# Side-chain swaps in a minibinder against a PepSY domain-containing protein

The target was a PepSY domain-containing protein from Sneathiella, possibly a single domain of it.

Target sequence: MYTKFMIIPFVAATTFSFSALASSVPPANSMALSDVLQSVERQFSPTYIDEVNWDDDGYWEVEYVDQYGSKREIKIDPITGDVRK

Starting minibinder sequence: QRLLPIYFNTAVRLDDGIYFVKGVIGPDGRLRFKLRRDDREFREVEISELPEEVRRVAEEFRSYVERRRAQ

Co-folded model of the target and the binder:
Amino acid sequence: MYTKFMIIPFVAATTFSFSALASSVPPANSMALSDVLQSVERQFSPTYIDEVNWDDDGYWEVEYVDQYGSKREIKIDPITGDVRK
Amino acid sequence: QRLLPIYFNTAVRLDDGIYFVKGVIGPDGRLRFKLRRDDREFREVEISELPEEVRRVAEEFRSYVERRRAQ
Repeated sequence: MYTKFMIIPFVAATTFSFSALASSVPPANSMALSDVLQSVERQFSPTYIDEVNWDDDGYWEVEYVDQYGSKREIKIDPITGDVRK
Repeated sequence: QRLLPIYFNTAVRLDDGIYFVKGVIGPDGRLRFKLRRDDREFREVEISELPEEVRRVAEEFRSYVERRRAQ
């Protein structure tokens, strides 16, 4: 009796952005981070902001939970406060 | 109802390594900063112990957290 069983484990592909050069901070002429986060609250009315990262491409990356419980991720220009994309 | 944690993360490359900064709000609503170099363990620090390059944004994040708690 041959039972060929192939277990394909679920692989949660966690993609880590590895910057060979460390992230820096926003330029000196940038909005204060507190104002950026207030703007996110006003624009998107999240249940809460979950995570804030300075991205290696020069943007704030803000992760929030929306009113439906879904996580959303946006990038914010530190100088203008505009949402990218 | 307890506050949900907010994580603040950034990194800065200095001459002696890459420093990773983490800001975490615990169940008590207090913001704590943690710092590690390269692959070492995080340790809890005050803002004044952070690399100067990140202190401004750490203070700005703290201001947001304090404003949020006041509401």

Binding was never measured, and every structure and outcome described here is a computational prediction.

## Trial 1: I6L

The swap I6L gave a better predicted binder and became the parent sequence. In the binder's first strand, I6 had only grazed target I49 and D50, whereas L6 rested against both. Leucine branches farther from the backbone, which may have improved its reach. Binder F8 and F61 also gained contact with target V52, and binder R68 hydrogen-bonded to the target I49 backbone, although F61 lost target L37.

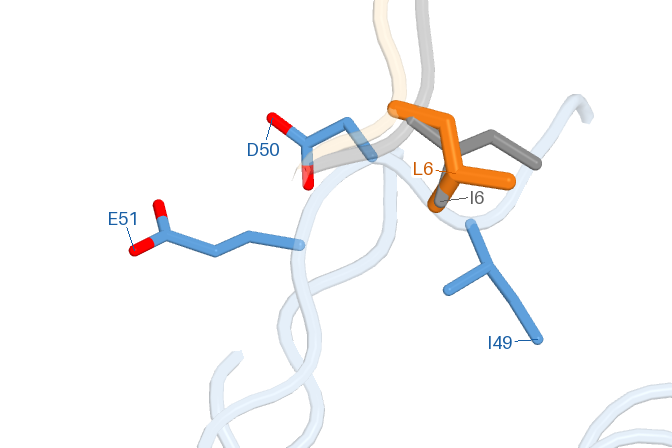
I6L beside target I49, D50 and E51, with the old side chain in gray, the new one in orange and target residues in blue. The close-ups each come from a single predicted structure, whose polar contacts are dashed; some don't hold up in repeat predictions, and the text doesn't count them.

## Trial 2: L4N

L4N ranked about level with the parent sequence, which was kept. Leucine and asparagine both lay against target Y48 from this binder loop, suggesting that the contact did not require a hydrophobic side chain. Binder V57 lost its packing with target V25, and binder R67 with target Q38, at no evident cost.

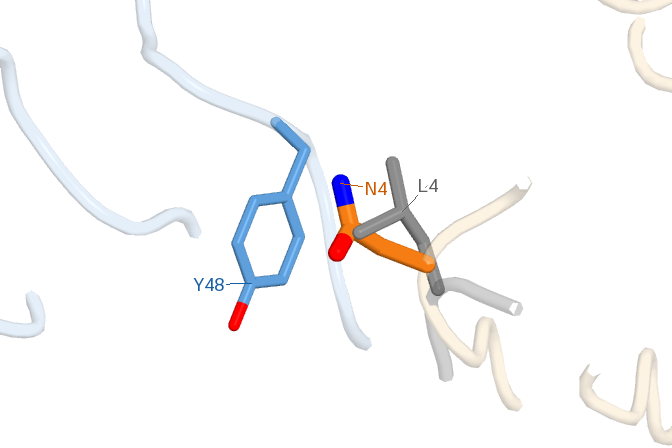
L4N beside target Y48.

## Trial 3: T10Q + E53Q + S63E

T10Q + E53Q + S63E outperformed the parent sequence in silico and replaced it. In the binder's first strand, T10 had hydrogen-bonded to the target S24 backbone, while the longer Q10 lay against target W54. In the binder's first helix, S63 had hardly reached target S34, but E63 packed against it and formed a hydrogen bond, as suits a carboxylate facing a hydroxyl. Binder loop residue 53 only brushed target V25 in either form.

The gain came despite binder F8 losing target V52 and binder V54 and V57 losing their packing with target V25. It could not be assigned to any one swap.

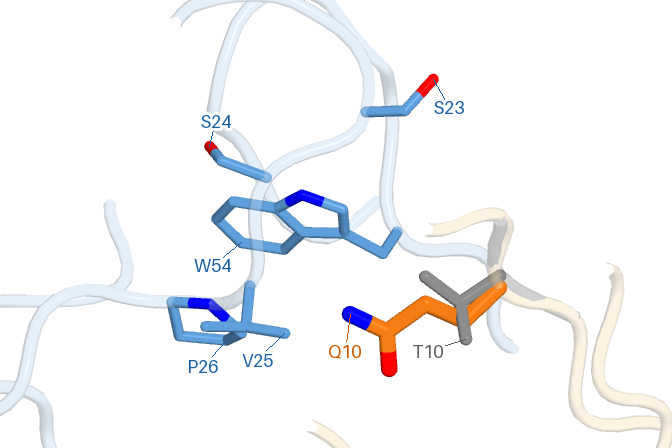
T10Q with target S23, S24, V25, P26 and W54.

## Trial 4: L6H + Y7F + R67G

The calculation disfavored L6H + Y7F + R67G, so the parent sequence stood. The more polar H6 only skimmed target I49 and D50, where L6 had lain along both and E51. Binder F7 preserved the backbone hydrogen bonds to target D50 and V52 and added contact with E51. G67 gave up arginine's hydrogen bond and packing with target Q38, and binder E63 lost its bond to target S34, though binder F61 regained target L37. Looser strand packing or a helix destabilized by glycine could each have contributed.

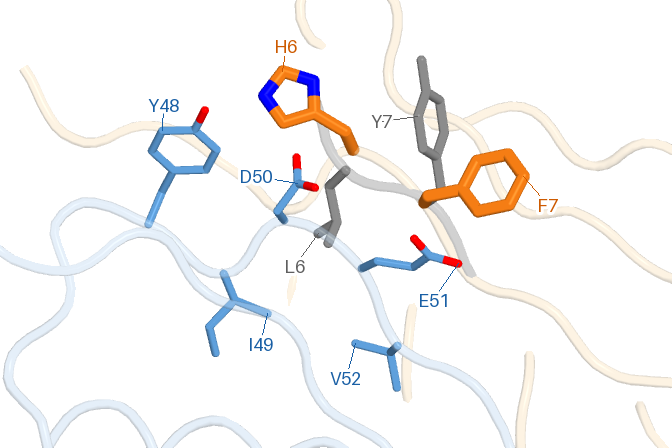
Y7F and L6H along target Y48, I49, D50, E51 and V52.

## Trial 5: L4N

On the current parent sequence, L4N left predicted binding essentially unchanged and was not adopted. N4 again took over leucine's contact with target Y48, and binder R67 again lost its packing with target Q38.

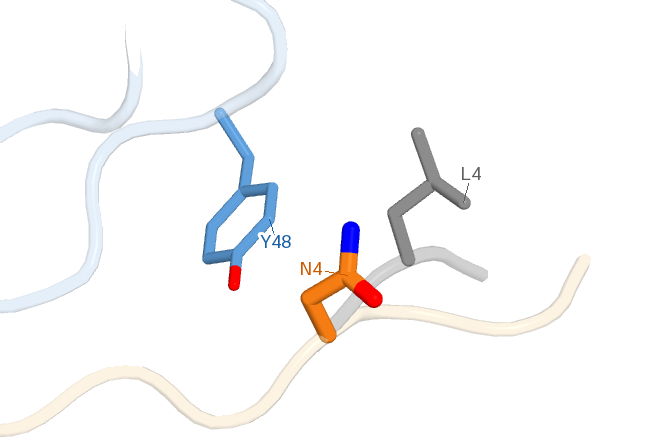
L4N next to target Y48.

## Trial 6: Q10M + V54A + R67E

Q10M + V54A + R67E ranked neither better nor worse, and the parent sequence remained. The flexible, nonpolar M10 extended its contacts from target W54 to V25 and P26. A54 gave up valine's marginal touch on target V25. E67 still hydrogen-bonded to target Q38, whose amide can partner either charge, but no longer packed against it. Binder R13 gained a salt bridge to target D56. These changes may have been individually minor or may have offset one another.

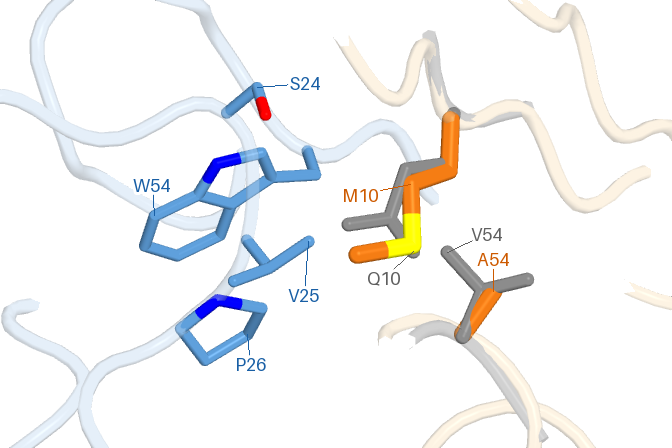
Q10M and V54A with target S24, V25, P26 and W54.

## Trial 7: K34F

K34F made no appreciable difference in silico and was set aside. Neither lysine nor phenylalanine held a lasting contact with the target from this position in the binder's third strand, which probably explains the indifference. Binder R67 lost its packing with target Q38.

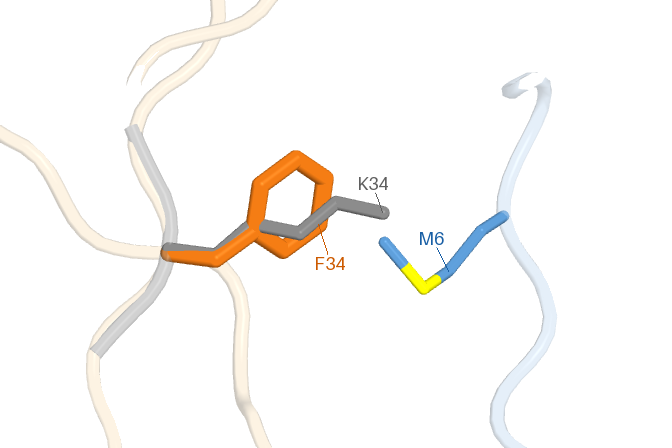
K34F and target M6, with the old binder superimposed on the new pose.

## Trial 8: F8W

F8W was predicted to bind more tightly and became the parent sequence. In the binder's first strand, F8 had contacted target L33 and W60, whereas W8 settled against target V52. Binder F61 regained V52 as well, while binder R67 lost its packing with target Q38. The larger indole may have filled the hydrophobic space between the binder and the target strand more snugly, although the contacts alone did not establish this.

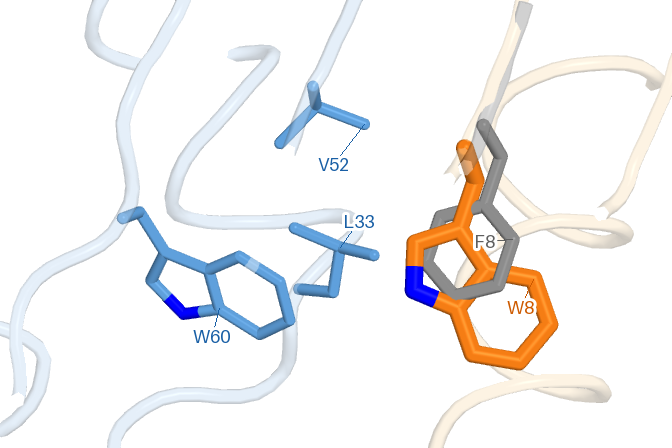
F8W with target L33, V52 and W60.

## Trial 9: L4N

With W8 in place, L4N was neither favored nor disfavored, and the parent sequence kept L4. Contact with target Y48 persisted and nothing else shifted, again indicating that either side chain could serve there.

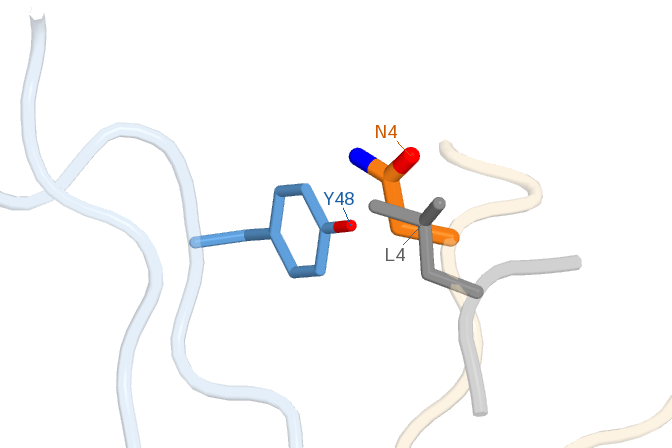
L4N alongside target Y48.

## Trial 10: Y64M

Y64M was a far poorer predicted binder and was rejected. From the binder's first helix, Y64 had lain across target helix residues S34, L37 and E41 and hydrogen-bonded to E41. With M64, the binder could not be placed reliably on the target. Methionine has neither a flat ring nor a hydroxyl, so the loss of either or both may have been responsible.

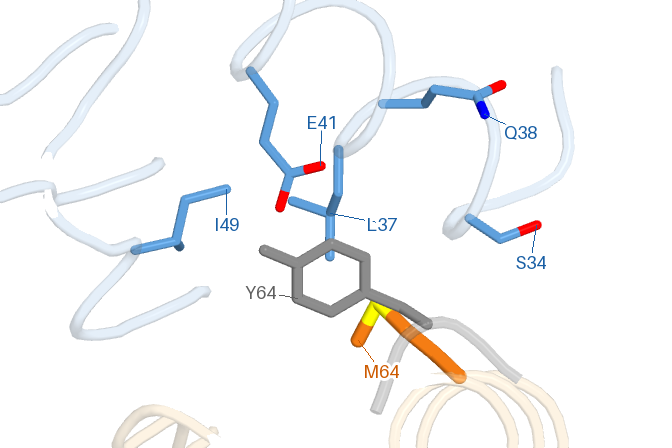
Y64M with target S34, L37, Q38, E41 and I49.

## Trial 11: R13F + V54D + R67T

R13F + V54D + R67T ranked far worse, leaving the parent sequence in place. In the binder's first strand, R13 had made a backbone hydrogen bond to target S24, while F13 leaned on target L21 instead. D54, like valine, only brushed target V25. The short T67 lost arginine's salt bridge to target D35 and hydrogen bond to Q38. Binder N9 also lost its hydrogen bonds to target N53 and the W54 backbone, suggesting that the strand pairing had frayed, though no single swap could be blamed.

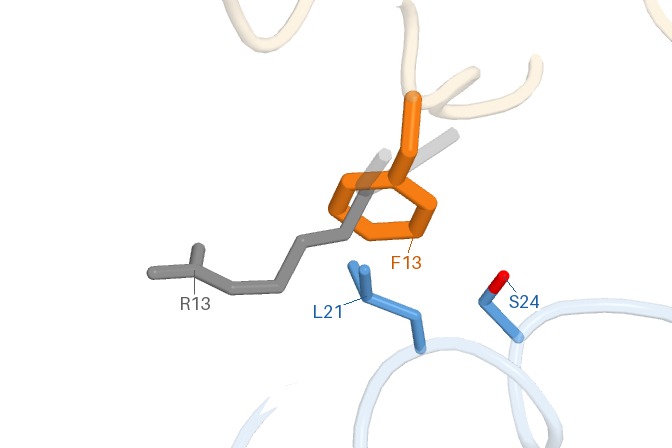
R13F with target L21 and S24, the old binder overlaid on the new pose.

## Trial 12: Q10Y

Q10Y was predicted to bind much more weakly and was not kept. In this parent sequence, Q10 hydrogen-bonded to the target S24 backbone and lay against target W54. Y10 retained both interactions, added a hydrogen bond to the V25 backbone and spread over target S24, V25, P26 and W60. Binder V12 gained target S24, while binder F61 lost target V52.

The wider contacts did not explain the result. Since threonine, glutamine and methionine had all been accommodated, the rigid ring may have disturbed the fit.

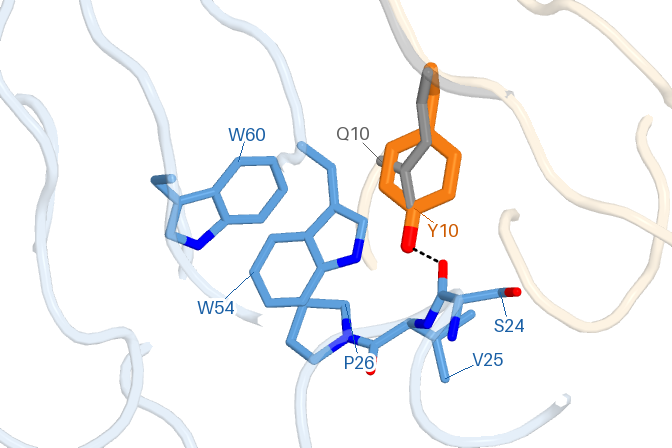
Q10Y with target S24, V25, P26, W54 and W60, the old binder overlaid on the new pose.

## Trial 13: R67Q

R67Q performed on a par with the parent sequence, which was retained. Neutral glutamine kept the hydrogen bond to target Q38 but gave up the salt bridge to target D35. That charge pair therefore appeared dispensable, as exposed salt bridges often are.

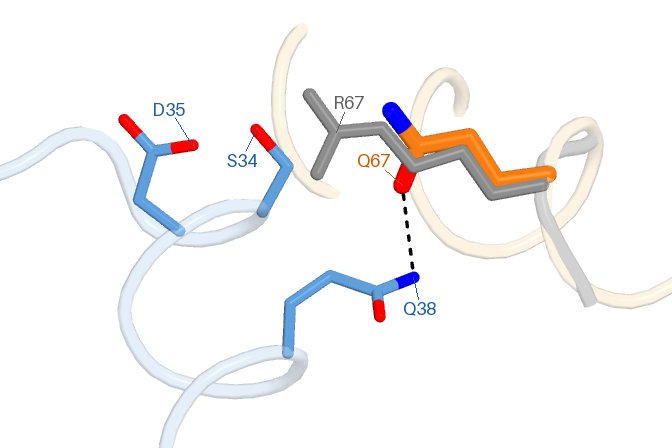
R67Q with target S34, D35 and Q38.

## Trial 14: Q53M + E63S + Y64R

The calculation strongly disfavored Q53M + E63S + Y64R, and the parent sequence was unchanged. No dependable binding arrangement emerged, so new contacts could not be read. Binder Q53 had only grazed target V25, but E63 had bonded to target S34, and Y64 had covered target S34, L37 and E41. Given Y64M, removal of the tyrosine was a plausible cause, although this trial did not isolate it.

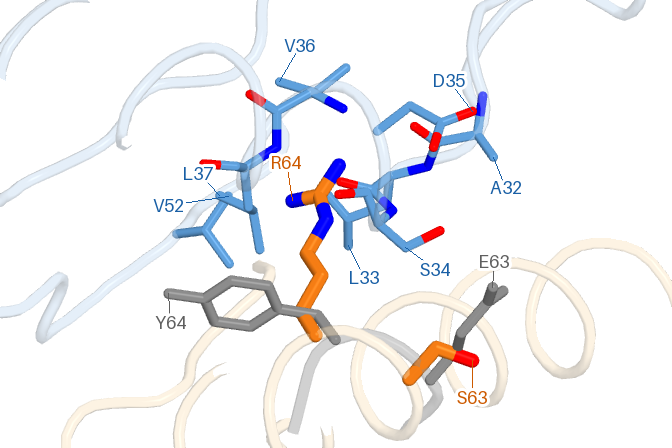
Y64R and E63S with target A32 through L37 and V52, the variant overlaid on the parent's pose.

## Trial 15: V54Y

V54Y underperformed by a wide margin in silico and was discarded. Binder V54 had scarcely met target V25, whereas Y54 pressed against it and the binder shifted position. Binder Q53 also came against V25, and binder R13 lost its backbone hydrogen bond to target S24. The bulky ring probably gained its contact by displacing the binder from a better fit.

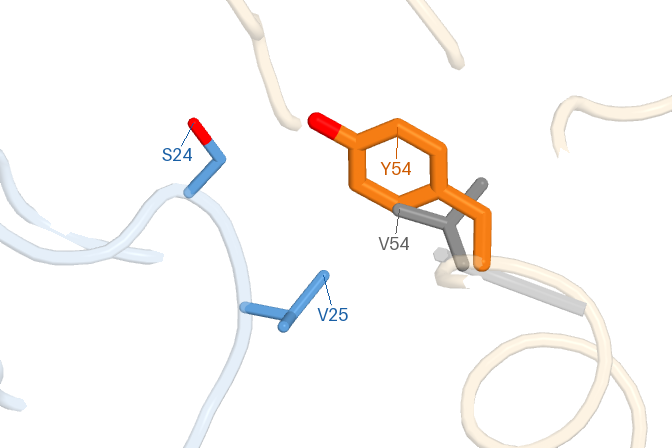
V54Y with target S24 and V25, the old binder superimposed on the new pose.

## Trial 16: W8F + Q53E + R67A

W8F + Q53E + R67A was a poorer predicted binder, so the parent sequence stayed. F8 contacted target L33 and W60 as well as tryptophan's partner, V52. E53 remained peripheral to target V25, and A67 lost the polar links to target D35 and Q38. Binder V12 gained target S24, and binder Y64 gained target Q38. The decline was consistent with the earlier preference for W8, but the other swaps may have contributed.

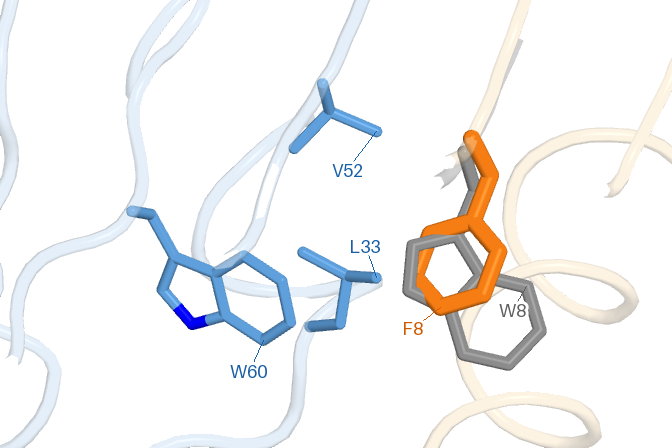
W8F with target L33, V52 and W60.

## Trial 17: E60R

E60R ranked far worse than the parent sequence and was dropped. From the binder's first helix, E60 had nestled against target A32 and L33 and hydrogen-bonded to the L33 backbone. With arginine, the predicted docking became unreliable. A carboxylate can accept a hydrogen bond from a backbone NH near the start of a helix, a role the longer, positively charged arginine presumably could not fill.

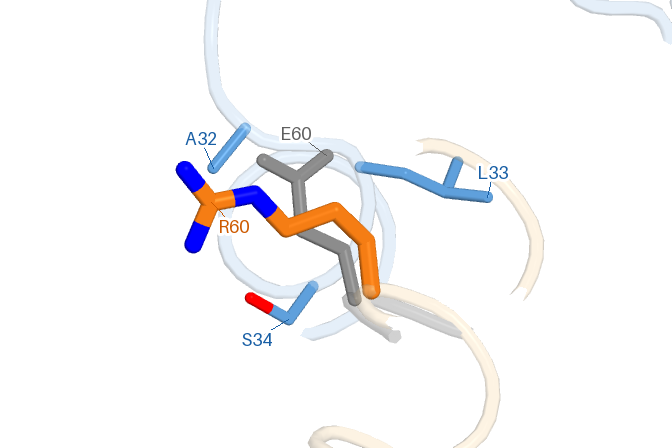
E60R with target A32, L33 and S34.

## Trial 18: L6I + W8F + Q53E

L6I + W8F + Q53E was predicted to bind more weakly and did not replace the parent sequence. All three swaps restored starting residues. I6 again only grazed target I49 and D50, F8 traded target V52 for L33 and W60, and E53 stayed at the fringe of target V25. Binder F61 gained target L37, while binder R13 lost its bond to target S24. The result agreed with the separate gains from I6L and F8W.

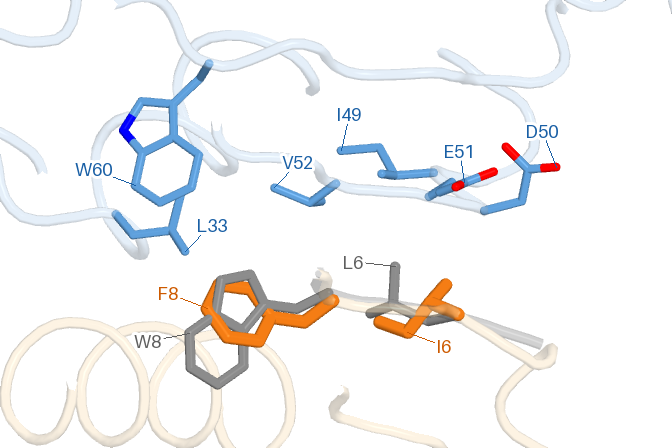
W8F and L6I with target L33, I49, D50, E51, V52 and W60.

## Trial 19: Q53H + V57E + F61Y

Q53H + V57E + F61Y was heavily disfavored by the calculation, and the parent sequence was retained. The variant could not be positioned with confidence. Binder Q53 had been marginal to target V25, but in the first helix V57 had rested on target P26 and W60, and F61 on target L33 and V52. Introducing a charge and a hydroxyl into this hydrophobic patch was probably costly, though the effects were not separated.

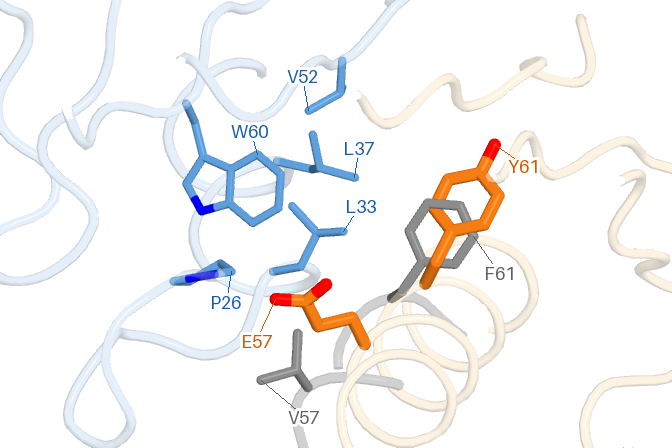
F61Y and V57E with target P26, L33, L37, V52 and W60.

## Final design and target preferences

The best design was the parent sequence from trial 8, carrying I6L + F8W + T10Q + E53Q + S63E. It ranked far better than the start, and its interface was predicted with confidence.

Final sequence: QRLLPLYWNQAVRLDDGIYFVKGVIGPDGRLRFKLRRDDREFREVEISELPEQVRRVAEEFREYVERRRAQ

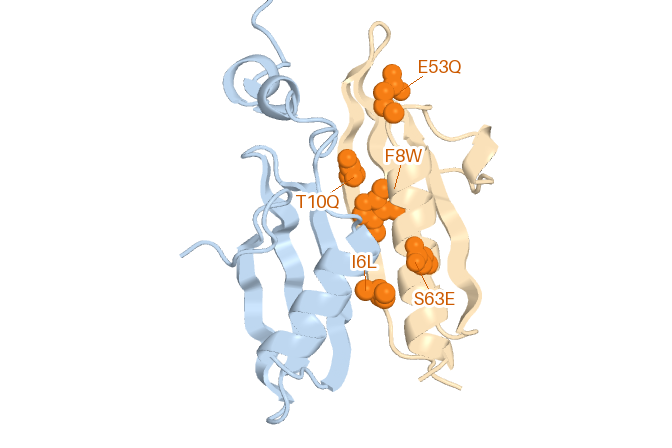
The final complex, with the target in pale blue, the binder in pale orange and side chains that differ from the start as orange spheres.

The predictions favored a binder that paired one strand with the target's strand and laid a helix alongside. Binder Y7 and N9 supplied backbone hydrogen bonds to target D50, V52 and W54. Leucine was preferred at binder position 6, against target I49 and D50, and tryptophan at position 8, against target V52.

On the helix, the calculations most clearly favored E60 at the target L33 backbone and Y64 across target S34, L37 and E41. Hydrophobic V57 and F61 covered target P26, L33, V52 and W60. Binder Q10 and E63 made further contacts, but their benefit was seen only together with Q53. Binder positions 4 and 34 tolerated the swaps tried, and position 67 accepted glutamine, which preserved the bond to target Q38.

The predictions argued against tyrosine at binder positions 10 and 54, arginine at 60, replacement of Y64 and, less certainly, added polarity at 57 and 61. Extra contacts with the target's S24–P26 loop did not in themselves make a better predicted binder.